# Mutating a minibinder against a HEPN domain-containing protein

The target is a HEPN domain-containing protein from Bacillota.

Target sequence: MANAKEKLESAKLLLDAGKYKDSIGRSYYAIFTSLRAVLSKDGVDFSKHAGVIAYFQREYIKTGIFDKKYSKYVQSVFQIRNSCDYDDFFIASRQDAEEQYQKAEELYEEVKAFLEK

Starting binder sequence: IMEEIKRSLSELQNQAVDGGDPLELYIRFVELYFKTKRVARKVNELYRQGKISKRQRRGMLKFLSAYKDMAEAFARSSLKSYIEELKNQ

Computed backbone of the complex, before any changes:
Amino acid sequence: MANAKEKLESAKLLLDAGKYKDSIGRSYYAIFTSLRAVLSKDGVDFSKHAGVIAYFQREYIKTGIFDKKYSKYVQSVFQIRNSCDYDDFFIASRQDAEEQYQKAEELYEEVKAFLEK
Amino acid sequence: IMEEIKRSLSELQNQAVDGGDPLELYIRFVELYFKTKRVARKVNELYRQGKISKRQRRGMLKFLSAYKDMAEAFARSSLKSYIEELKNQ
């Protein structure tokens, strides 16, 4: 969890500095790290991000342990991050970066609360 | 084409969360997996024809690889759900 918090702090700094594309990348990594922390409770890890995401959705979202909105948060950051990689002229707005940061922070806090039980 | 792949993945992921039929979802994720592979071959063909740049090819293949991995992971997840349903009969 400390690693995810560090990434959130980096995402906020990059957002405030106008480095929106970089901020989105940090938000994505914070989300991913938070998901890995949840999966570690089951003793599970995957080498690919897709495996982590699929496991979380099936075992924690579909079951109702985490709200369905968090599946949409993960989808959103995945799509925006991949758009940045795909389109060299993709320009991330401040709104895009801020939305992803807020979603990442919300998921981080939910995961932190879940793990502290 | 790329937008179609993006939309298809999102729709299938939403259906999975909303309790869609796991067998149908498995089949559709497998179809998406093979579609991403077919599109990747087309991208390489366009590059060899000089119709896209080296930079465009790299970005498109990176995008397709990410979506291919997602389709595969979710196909496996859907199959697991289907098998679990059979055990409850």
């Amino acid at each position: 969890m400390a690693n995810a918090k560090e990434k959130l702090e980096s995402a906020k700094l990059l957002l405030d500095a106008g480095k929106y594309k970089d901020s989105i990348g940090r938000s994505y990594y914070a989300i991913f790290t938070s998901l890995r922390a949840v999966l570690s409770k089951d003793g599970v890890d995957f080498s690919k991000h897709a495996g982590v995401i699929a496991y979380f959705q099936r075992e924690y979202i579909k079951t109702g342990i985490f709200d369905k909105k968090y599946s949409k948060y993960v989808q959103s950051v995945f799509q925006i991050r991949n758009s940045c990689d795909y389109d060299d002229f993709f320009i991330a707005s401040r709104q895009d970066a801020e939305e992803q940061y807020q979603k990442a922070e919300e998921l981080y806090e939910e995961v932190k609360a879940f793990l502290e039980k | 084409i790329m937008e179609e792949i993006k939309r298809s993945l999102s729709e299938l992921q939403n259906q999975a969360v909303d309790g869609g039929d796991p067998l149908e979802l498995y089949i559709r994720f497998v179809e998406l997996y093979f579609k991403t592979k077919r599109v990747a071959r087309k991208v390489n063909e366009l590059y060899r024809q000089g119709k896209i740049s080296k930079r465009q090819r790299r970005g498109m293949l990176k995008f397709l690889s990410a979506y291919k991995d997602m389709a595969e992971a979710f196909a496996r997840s859907s199959l697991k759900s289907y098998i679990e349903e059979l055990k409850n009969q």

All structures and binding effects here are computed rather than measured, and they may be mistaken.

## Trial 1: D18E/R55Y/F74S

D18E/R55Y/F74S was predicted to be harmless, but no improvement, so the starting binder remained the working design. Binder positions 18 and 55 lost their salt bridges to target K68 and D88. In helix 3, F74 had rested against target I53, A54 and Q57, whereas serine only grazed A54. None of these original contacts appeared indispensable.

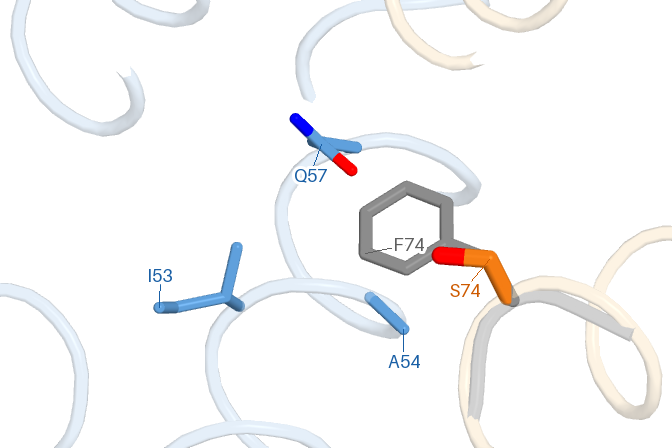
F74S beside target I53, A54 and Q57, with the old side chain gray, the new one orange and target residues blue. The close-ups each come from a single predicted structure, whose polar contacts are dashed; the text counts only contacts that most of the models share.

## Trial 2: K6R/M60I/F63M

K6R/M60I/F63M ranked level with the working design. Arginine met target Q79 as lysine had. Binder I60 lost methionine's contact with target Y86, but M63 kept that ring covered and reached D87, suggesting some freedom in how Y86 is engaged.

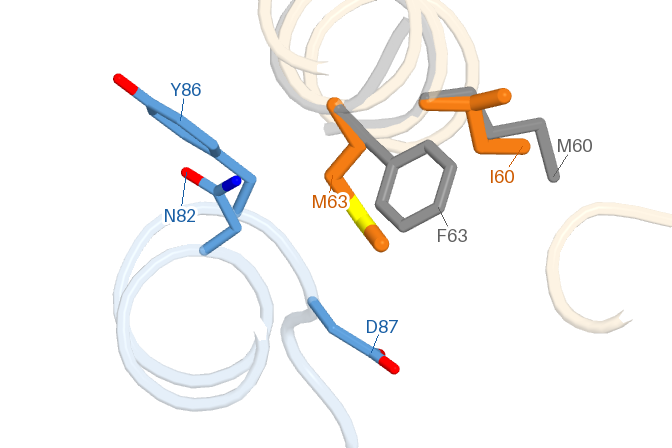
F63M and M60I near target N82, Y86 and D87.

## Trial 3: L9K/A16S/K80N

L9K/A16S/K80N ranked far lower, and its placement on the target was unreliable. Binder L9 and A16, both in helix 1, had made little target contact, and K80 had sat near the like-charged target R58. Those contacts do not explain the drop, though a charge replacing leucine might have disturbed the binder's own packing.

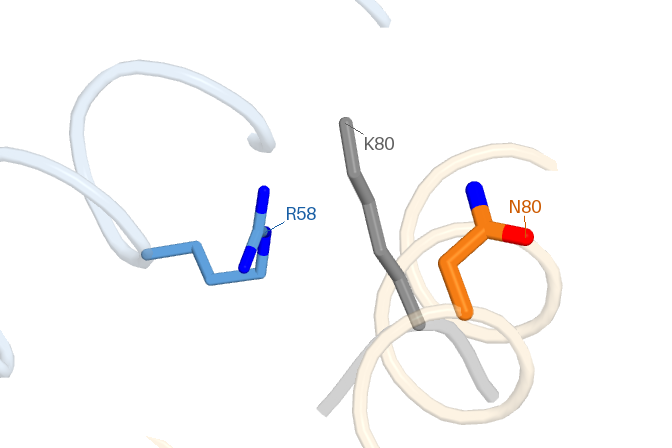
K80N beside target R58, with the variant laid onto the earlier design's pose.

## Trial 4: M70L/A73N/K80Q

M70L/A73N/K80Q underperformed in silico and gave no dependable binding geometry. Binder M70 had lain against target A50, I53 and F78, with A73 also against A50. Branched leucine and polar asparagine may have fitted this nonpolar patch poorly, although K80Q cannot be excluded.

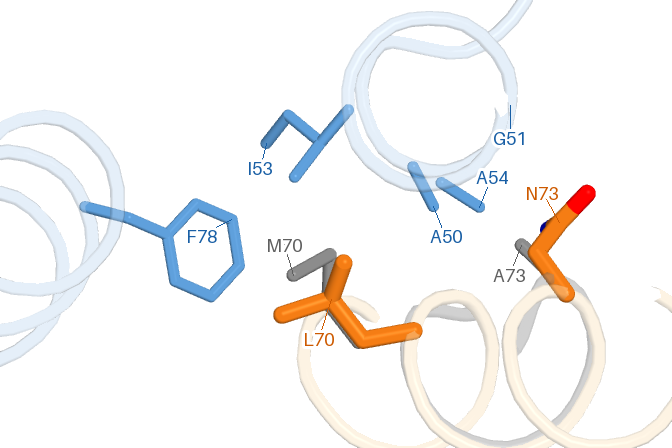
M70L and A73N near target A50, G51, I53, A54 and F78.

## Trial 5: A66M/D69T/A73L

A66M/D69T/A73L was expected to hurt badly, and the modelled complex was uncertain. The two binder alanines had touched target F78 and A50, where larger side chains could have pushed the helices apart. Threonine also removed the charge that had paired binder D69 with target K48.

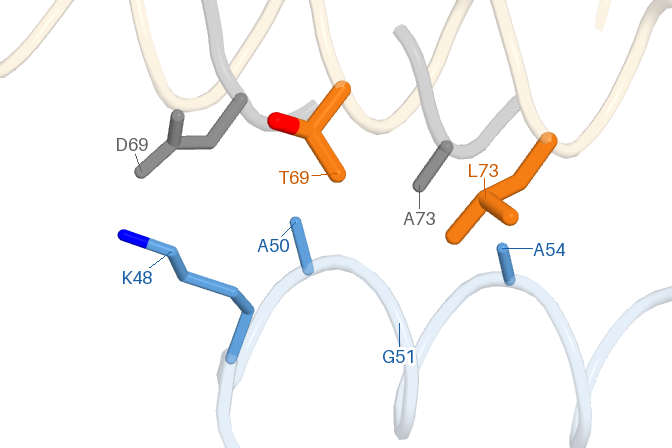
A73L and D69T near target K48, A50, G51 and A54.

## Trial 6: V17P/D69K

V17P/D69K was predicted to be very harmful, leaving no trustworthy pose. Binder V17 had contacted target Q57, I61 and K68, and proline, lacking a backbone NH, probably disrupted helix 1 there. D69K meanwhile put a positive charge where a negative one had faced target K48.

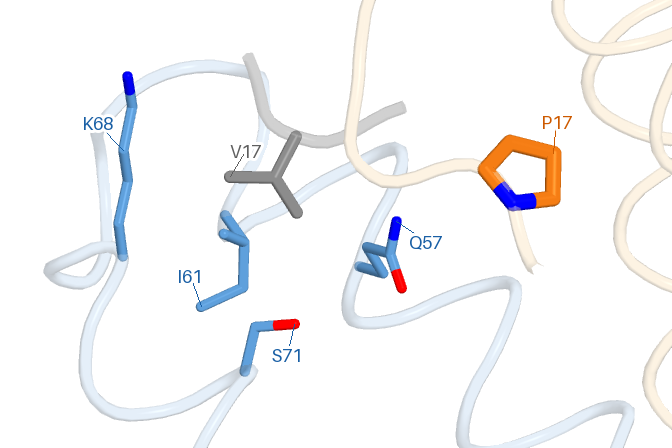
V17P among target Q57, I61, K68 and S71, with the variant laid onto the earlier design's pose.

## Trial 7: K6R/N14E/V17I

K6R/N14E/V17I made no appreciable difference in silico. Binder R6 again met target Q79, while E14 gave up asparagine's hydrogen bonds to target K72 and Q75. Isoleucine, branched and nonpolar like valine, kept target Q57 and K68 and exchanged I61 for S71.

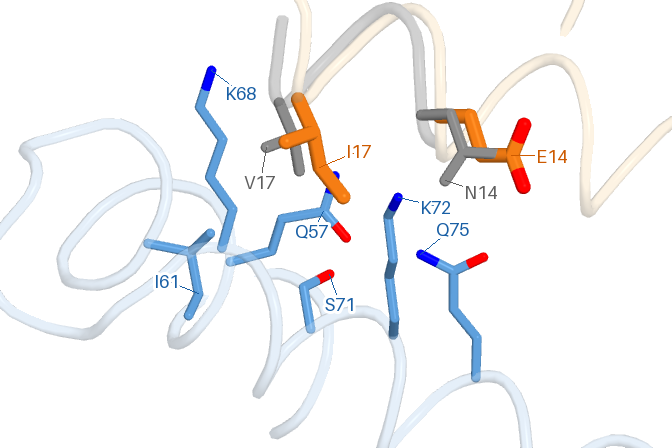
V17I and N14E near target Q57, I61, K68, S71, K72 and Q75.

## Trial 8: A16N/G59E/Y67F

A16N/G59E/Y67F ranked lower, with its docking left in doubt. Binder Y67 had leaned on target F78 and N82, and phenylalanine removed only its hydroxyl. The other mutations enlarged small residues at the interface's edge. G59E may have been particularly awkward, bringing bulk and negative charge toward target D85.

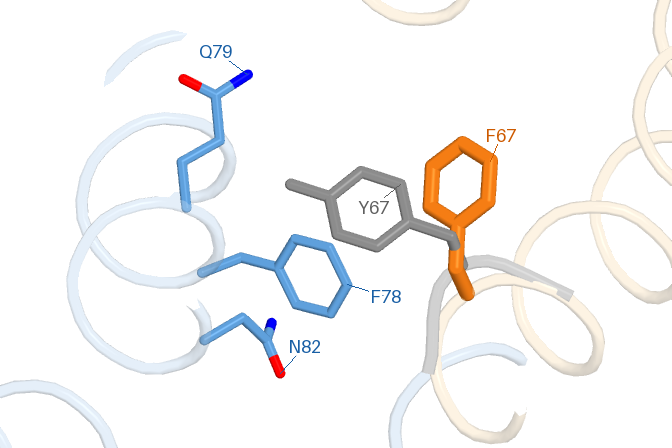
Y67F near target F78, Q79 and N82, with the variant laid onto the earlier design's pose.

## Trial 9: A16P/M70G/A73G

A16P/M70G/A73G underperformed severely in silico, and no convincing complex emerged. The glycines stripped away the binder side chains that had covered target A50, I53 and F78. Glycine and proline also favor helices poorly, so both binding helices may have suffered.

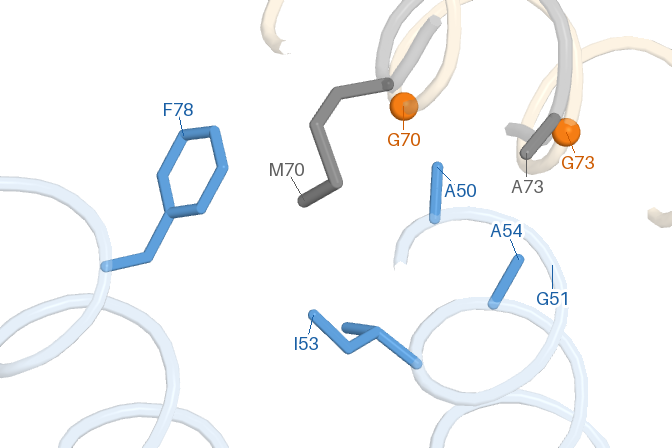
M70G and A73G near target A50, G51, I53, A54 and F78, with the variant laid onto the earlier design's pose.

## Trial 10: K62E/F63Y/S81E

K62E/F63Y/S81E was expected neither to help nor to hurt, and the working design stayed unchanged. Binder E62 lost lysine's contact with target D85, unsurprisingly for two acids. Y63 kept target Y86 and added N82, while E81 formed a salt bridge with target K62 that serine could not make. Gains and losses may have cancelled.

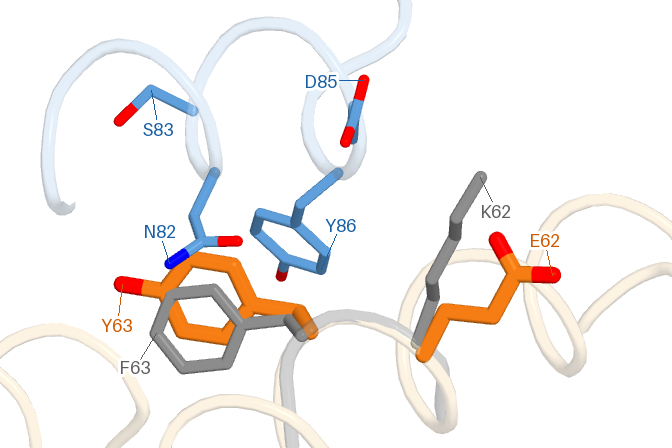
F63Y and K62E near target N82, S83, D85 and Y86.

## Trial 11: S10N/Y67Q/F74Q

S10N/Y67Q/F74Q ranked higher and became the working design. Binder Q67 traded tyrosine's packing against target F78 and N82 for a hydrogen bond to Q79. Q74 kept contact with target A54 and hydrogen-bonded to Q57, as binder Q13 now did too. N10 lost serine's hydrogen bond to target Q75.

Glutamine both donates and accepts hydrogen bonds, so it plausibly suited the target's own glutamines better than aromatic rings did. No mutation was tested alone, so the credit belongs to the set.

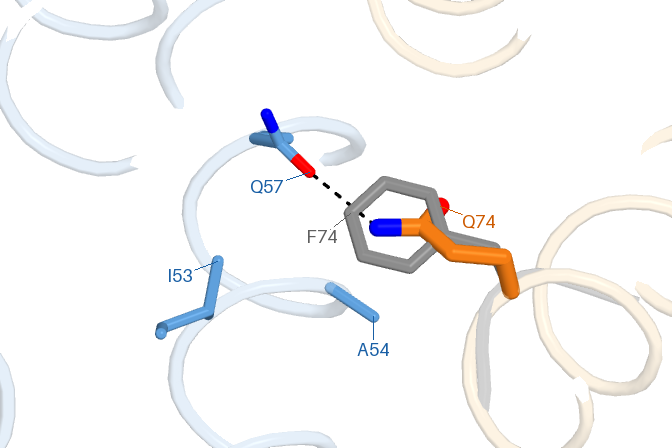
F74Q beside target I53, A54 and Q57.

## Trial 12: N10S/Q13F/A73Y

N10S/Q13F/A73Y was predicted to be harmful. Binder S10 regained its hydrogen bond to target Q75. F13 spread across target I53, Q57, S71 and Q75 but could not keep glutamine's bond to Q57, and Y73 extended beyond target A50 to K48 and G51. Binder N14 lost its bond to Q75, and Q74 its contact with A54, suggesting that the added bulk displaced useful interactions.

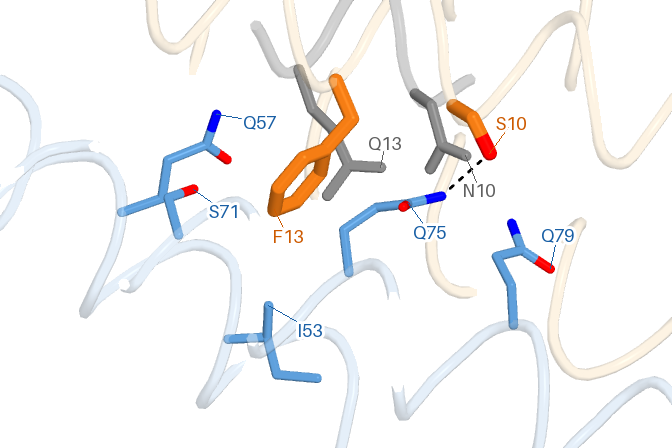
Q13F and N10S near target I53, Q57, S71, Q75 and Q79.

## Trial 13: N14S/Q67N/Q74N

N14S/Q67N/Q74N ranked far below the working design. All three binder side chains became shorter, and their hydrogen bonds to target Q75, Q79 and Q57, respectively, vanished. So did the bond from binder Q13 to Q57. Asparagine carries the same amide as glutamine on a chain one carbon shorter, so reach probably mattered alongside polarity.

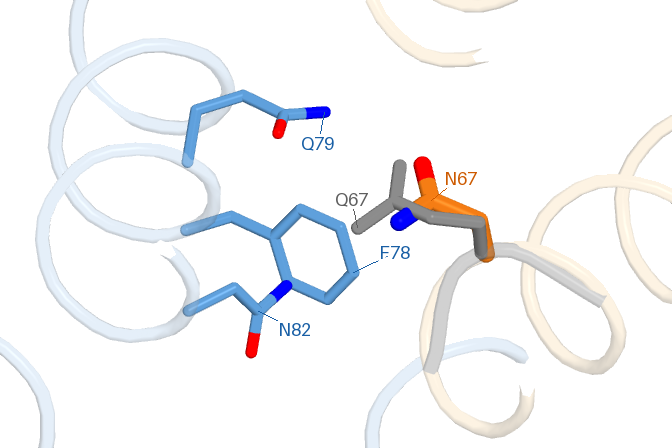
Q67N near target F78, Q79 and N82.

## Trial 14: F63Q/M70Y/S77Y

F63Q/M70Y/S77Y underperformed in silico. Binder Q63 preserved the contacts with target N82 and Y86. Y70 kept target I53 but left A50 and F78 for A54 and a hydrogen bond with Q57. Y77 replaced serine's hydrogen bond to target R58 with packing against A54, Y55 and R58. The new rings may have shifted helix 3, since binder Q67 also lost its bond to Q79.

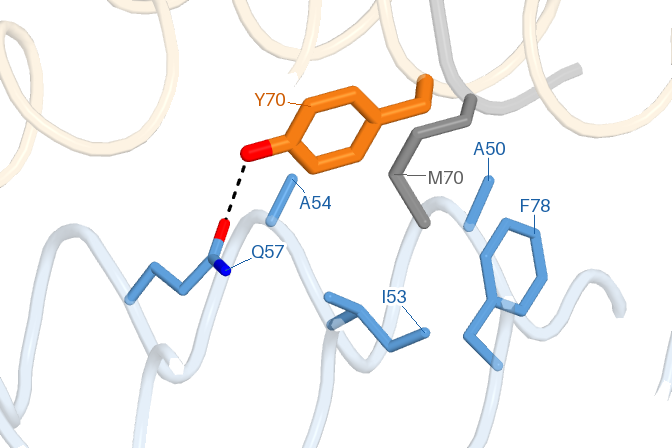
M70Y among target A50, I53, A54, Q57 and F78.

## Trial 15: Q13R/D18L/Q74R

Q13R/D18L/Q74R was expected to hurt greatly, and the binder could not be placed with confidence. Both binder glutamines that had bonded to target Q57 became long, positive arginines, which may have repelled each other or nearby target R58. Leucine also removed the acid that had paired with target K68.

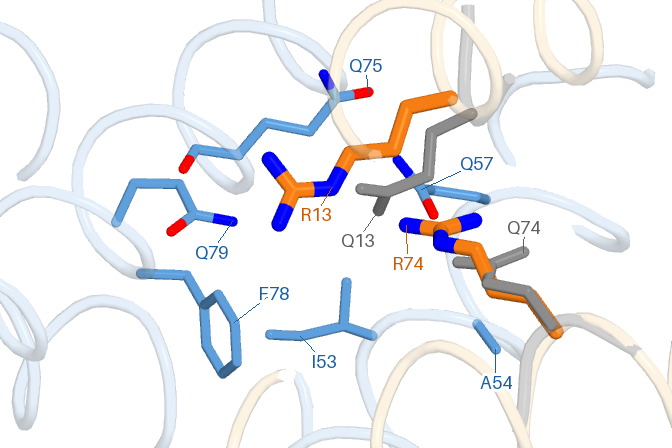
Q13R and Q74R near target I53, A54, Q57, Q75, F78 and Q79, with the variant laid onto the earlier design's pose.

## Trial 16: N10D/V17A/G59A

N10D/V17A/G59A ranked much lower. Binder D10 gained a hydrogen bond to target Q79, and A59 gained contact with Y86. However, V17 had nestled against target Q57, I61 and S71, and alanine hardly reached that surface. Lost packing is a plausible cause, consistent with the tolerance for isoleucine in trial 7.

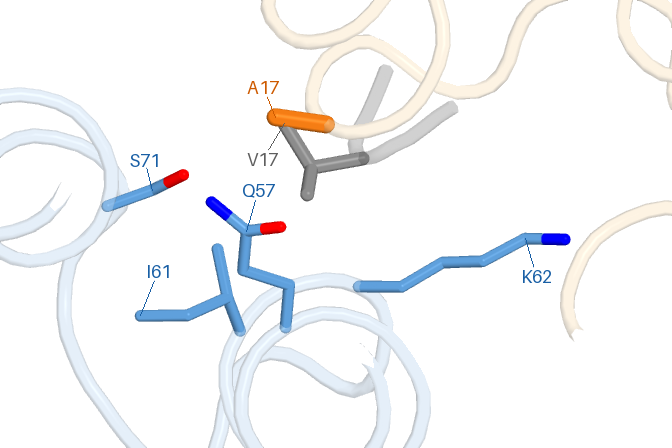
V17A near target Q57, I61, K62 and S71.

## Trial 17: E45K/E72R/S81E

E45K/E72R/S81E outperformed the working design in silico and replaced it. Binder E81 formed salt bridges with target R58 and K62, which serine had only brushed, and Q74 gained hydrogen bonds to R58. Binder K45, in helix 2, stayed clear of the target, while R72 came near the like-charged target K48.

An acid between two basic residues is the most visible explanation. Yet S81E brought no net gain in trial 10, where it bridged only to K62, so its benefit may depend on the accompanying residues.

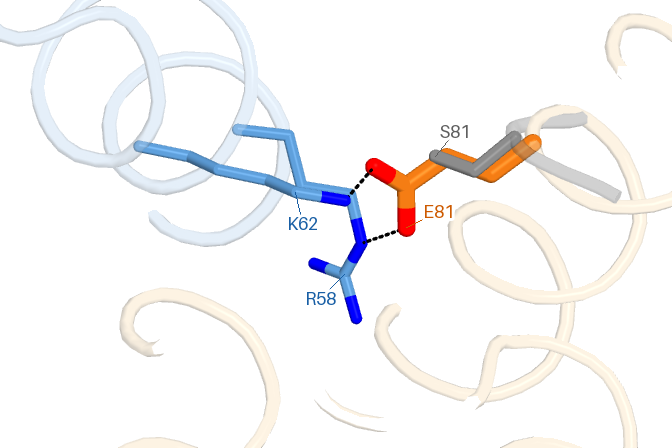
S81E beside target R58 and K62.

## Trial 18: M2G/D18E

M2G/D18E was predicted to be helpful and was carried forward. Glycine removed the contact between the binder's N-terminal loop and target Y86, and E18 lost aspartate's salt bridge to target K68. The only gain was binder V17 settling against target S71, so the contacts do not readily explain the result. Glutamate's greater helix propensity might have contributed, although trial 1 also included D18E and showed no gain.

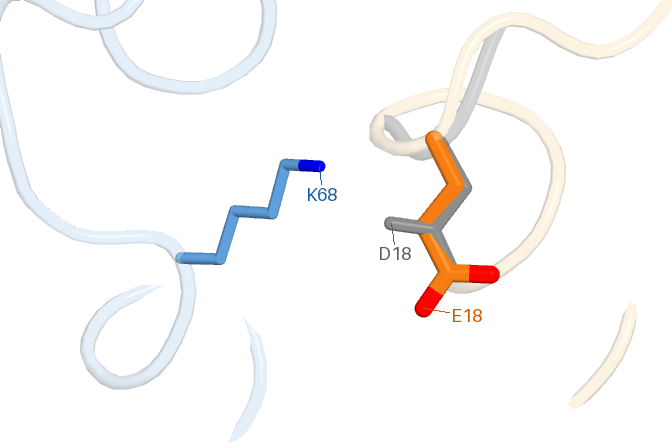
D18E beside target K68.

## Trial 19: K62N/S77N

K62N/S77N ranked lower and was set aside. Binder K62 had formed a salt bridge with target D85, which the shorter, neutral asparagine no longer reached. N77 kept serine's contact with target R58 and added a hydrogen bond to the backbone of A54. The lost bridge may have outweighed that gain, but trial 10 tolerated an acid at position 62, before the bridge had formed, so lysine is not always required.

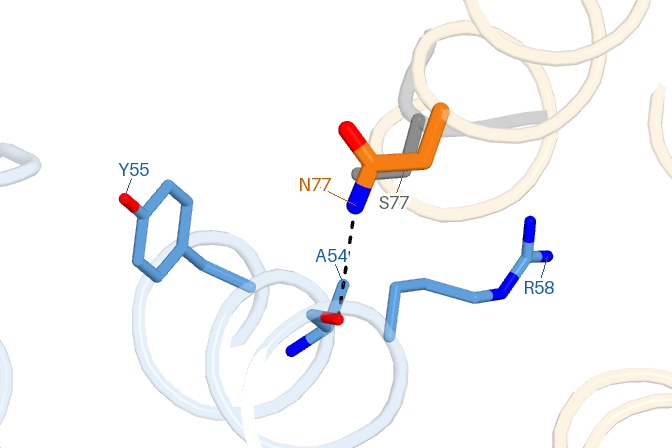
S77N near target A54, Y55 and R58.

## The resulting design

The best design came from trial 18 and carried M2G/S10N/D18E/E45K/Y67Q/E72R/F74Q/S81E. It ranked far higher than the starting binder, and its interface was predicted with confidence.

Final binder sequence: IGEEIKRSLNELQNQAVEGGDPLELYIRFVELYFKTKRVARKVNKLYRQGKISKRQRRGMLKFLSAQKDMARAQARSSLKEYIEELKNQ

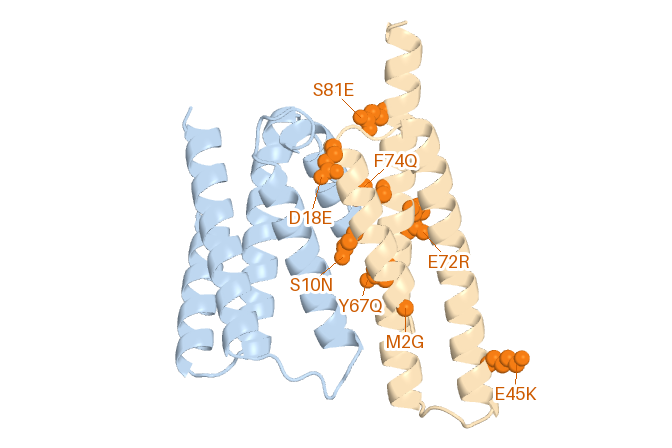
The whole final complex, with the target pale blue, the binder pale orange and side chains that differ from the start as orange spheres.

## What this target wants from a binder

The predictions favor compact nonpolar contacts surrounded by polar side chains long enough to reach their partners. Binder M70 and a small A73 covered the target's A50/I53/F78 patch, and position 17 suited valine or isoleucine near target Q57 and S71. Glutamines at binder 13 and 74 bonded to target Q57, another at 67 to Q79, and N14 to Q75. Position 63 was more permissive, with phenylalanine, tyrosine or methionine covering target Y86.

At the edges, the models favor complementary charges: binder E81 against target R58 and K62, binder D69 against target K48, and binder K62 against target D85. The salt bridge from binder 18 appeared dispensable.

The predictions argue against proline or added glycine in the binding helices, larger residues at 73, replacing M70, shrinking V17, and shortening or charging the interface glutamines. Because mutations were always tried in groups, each of these preferences remains an inference.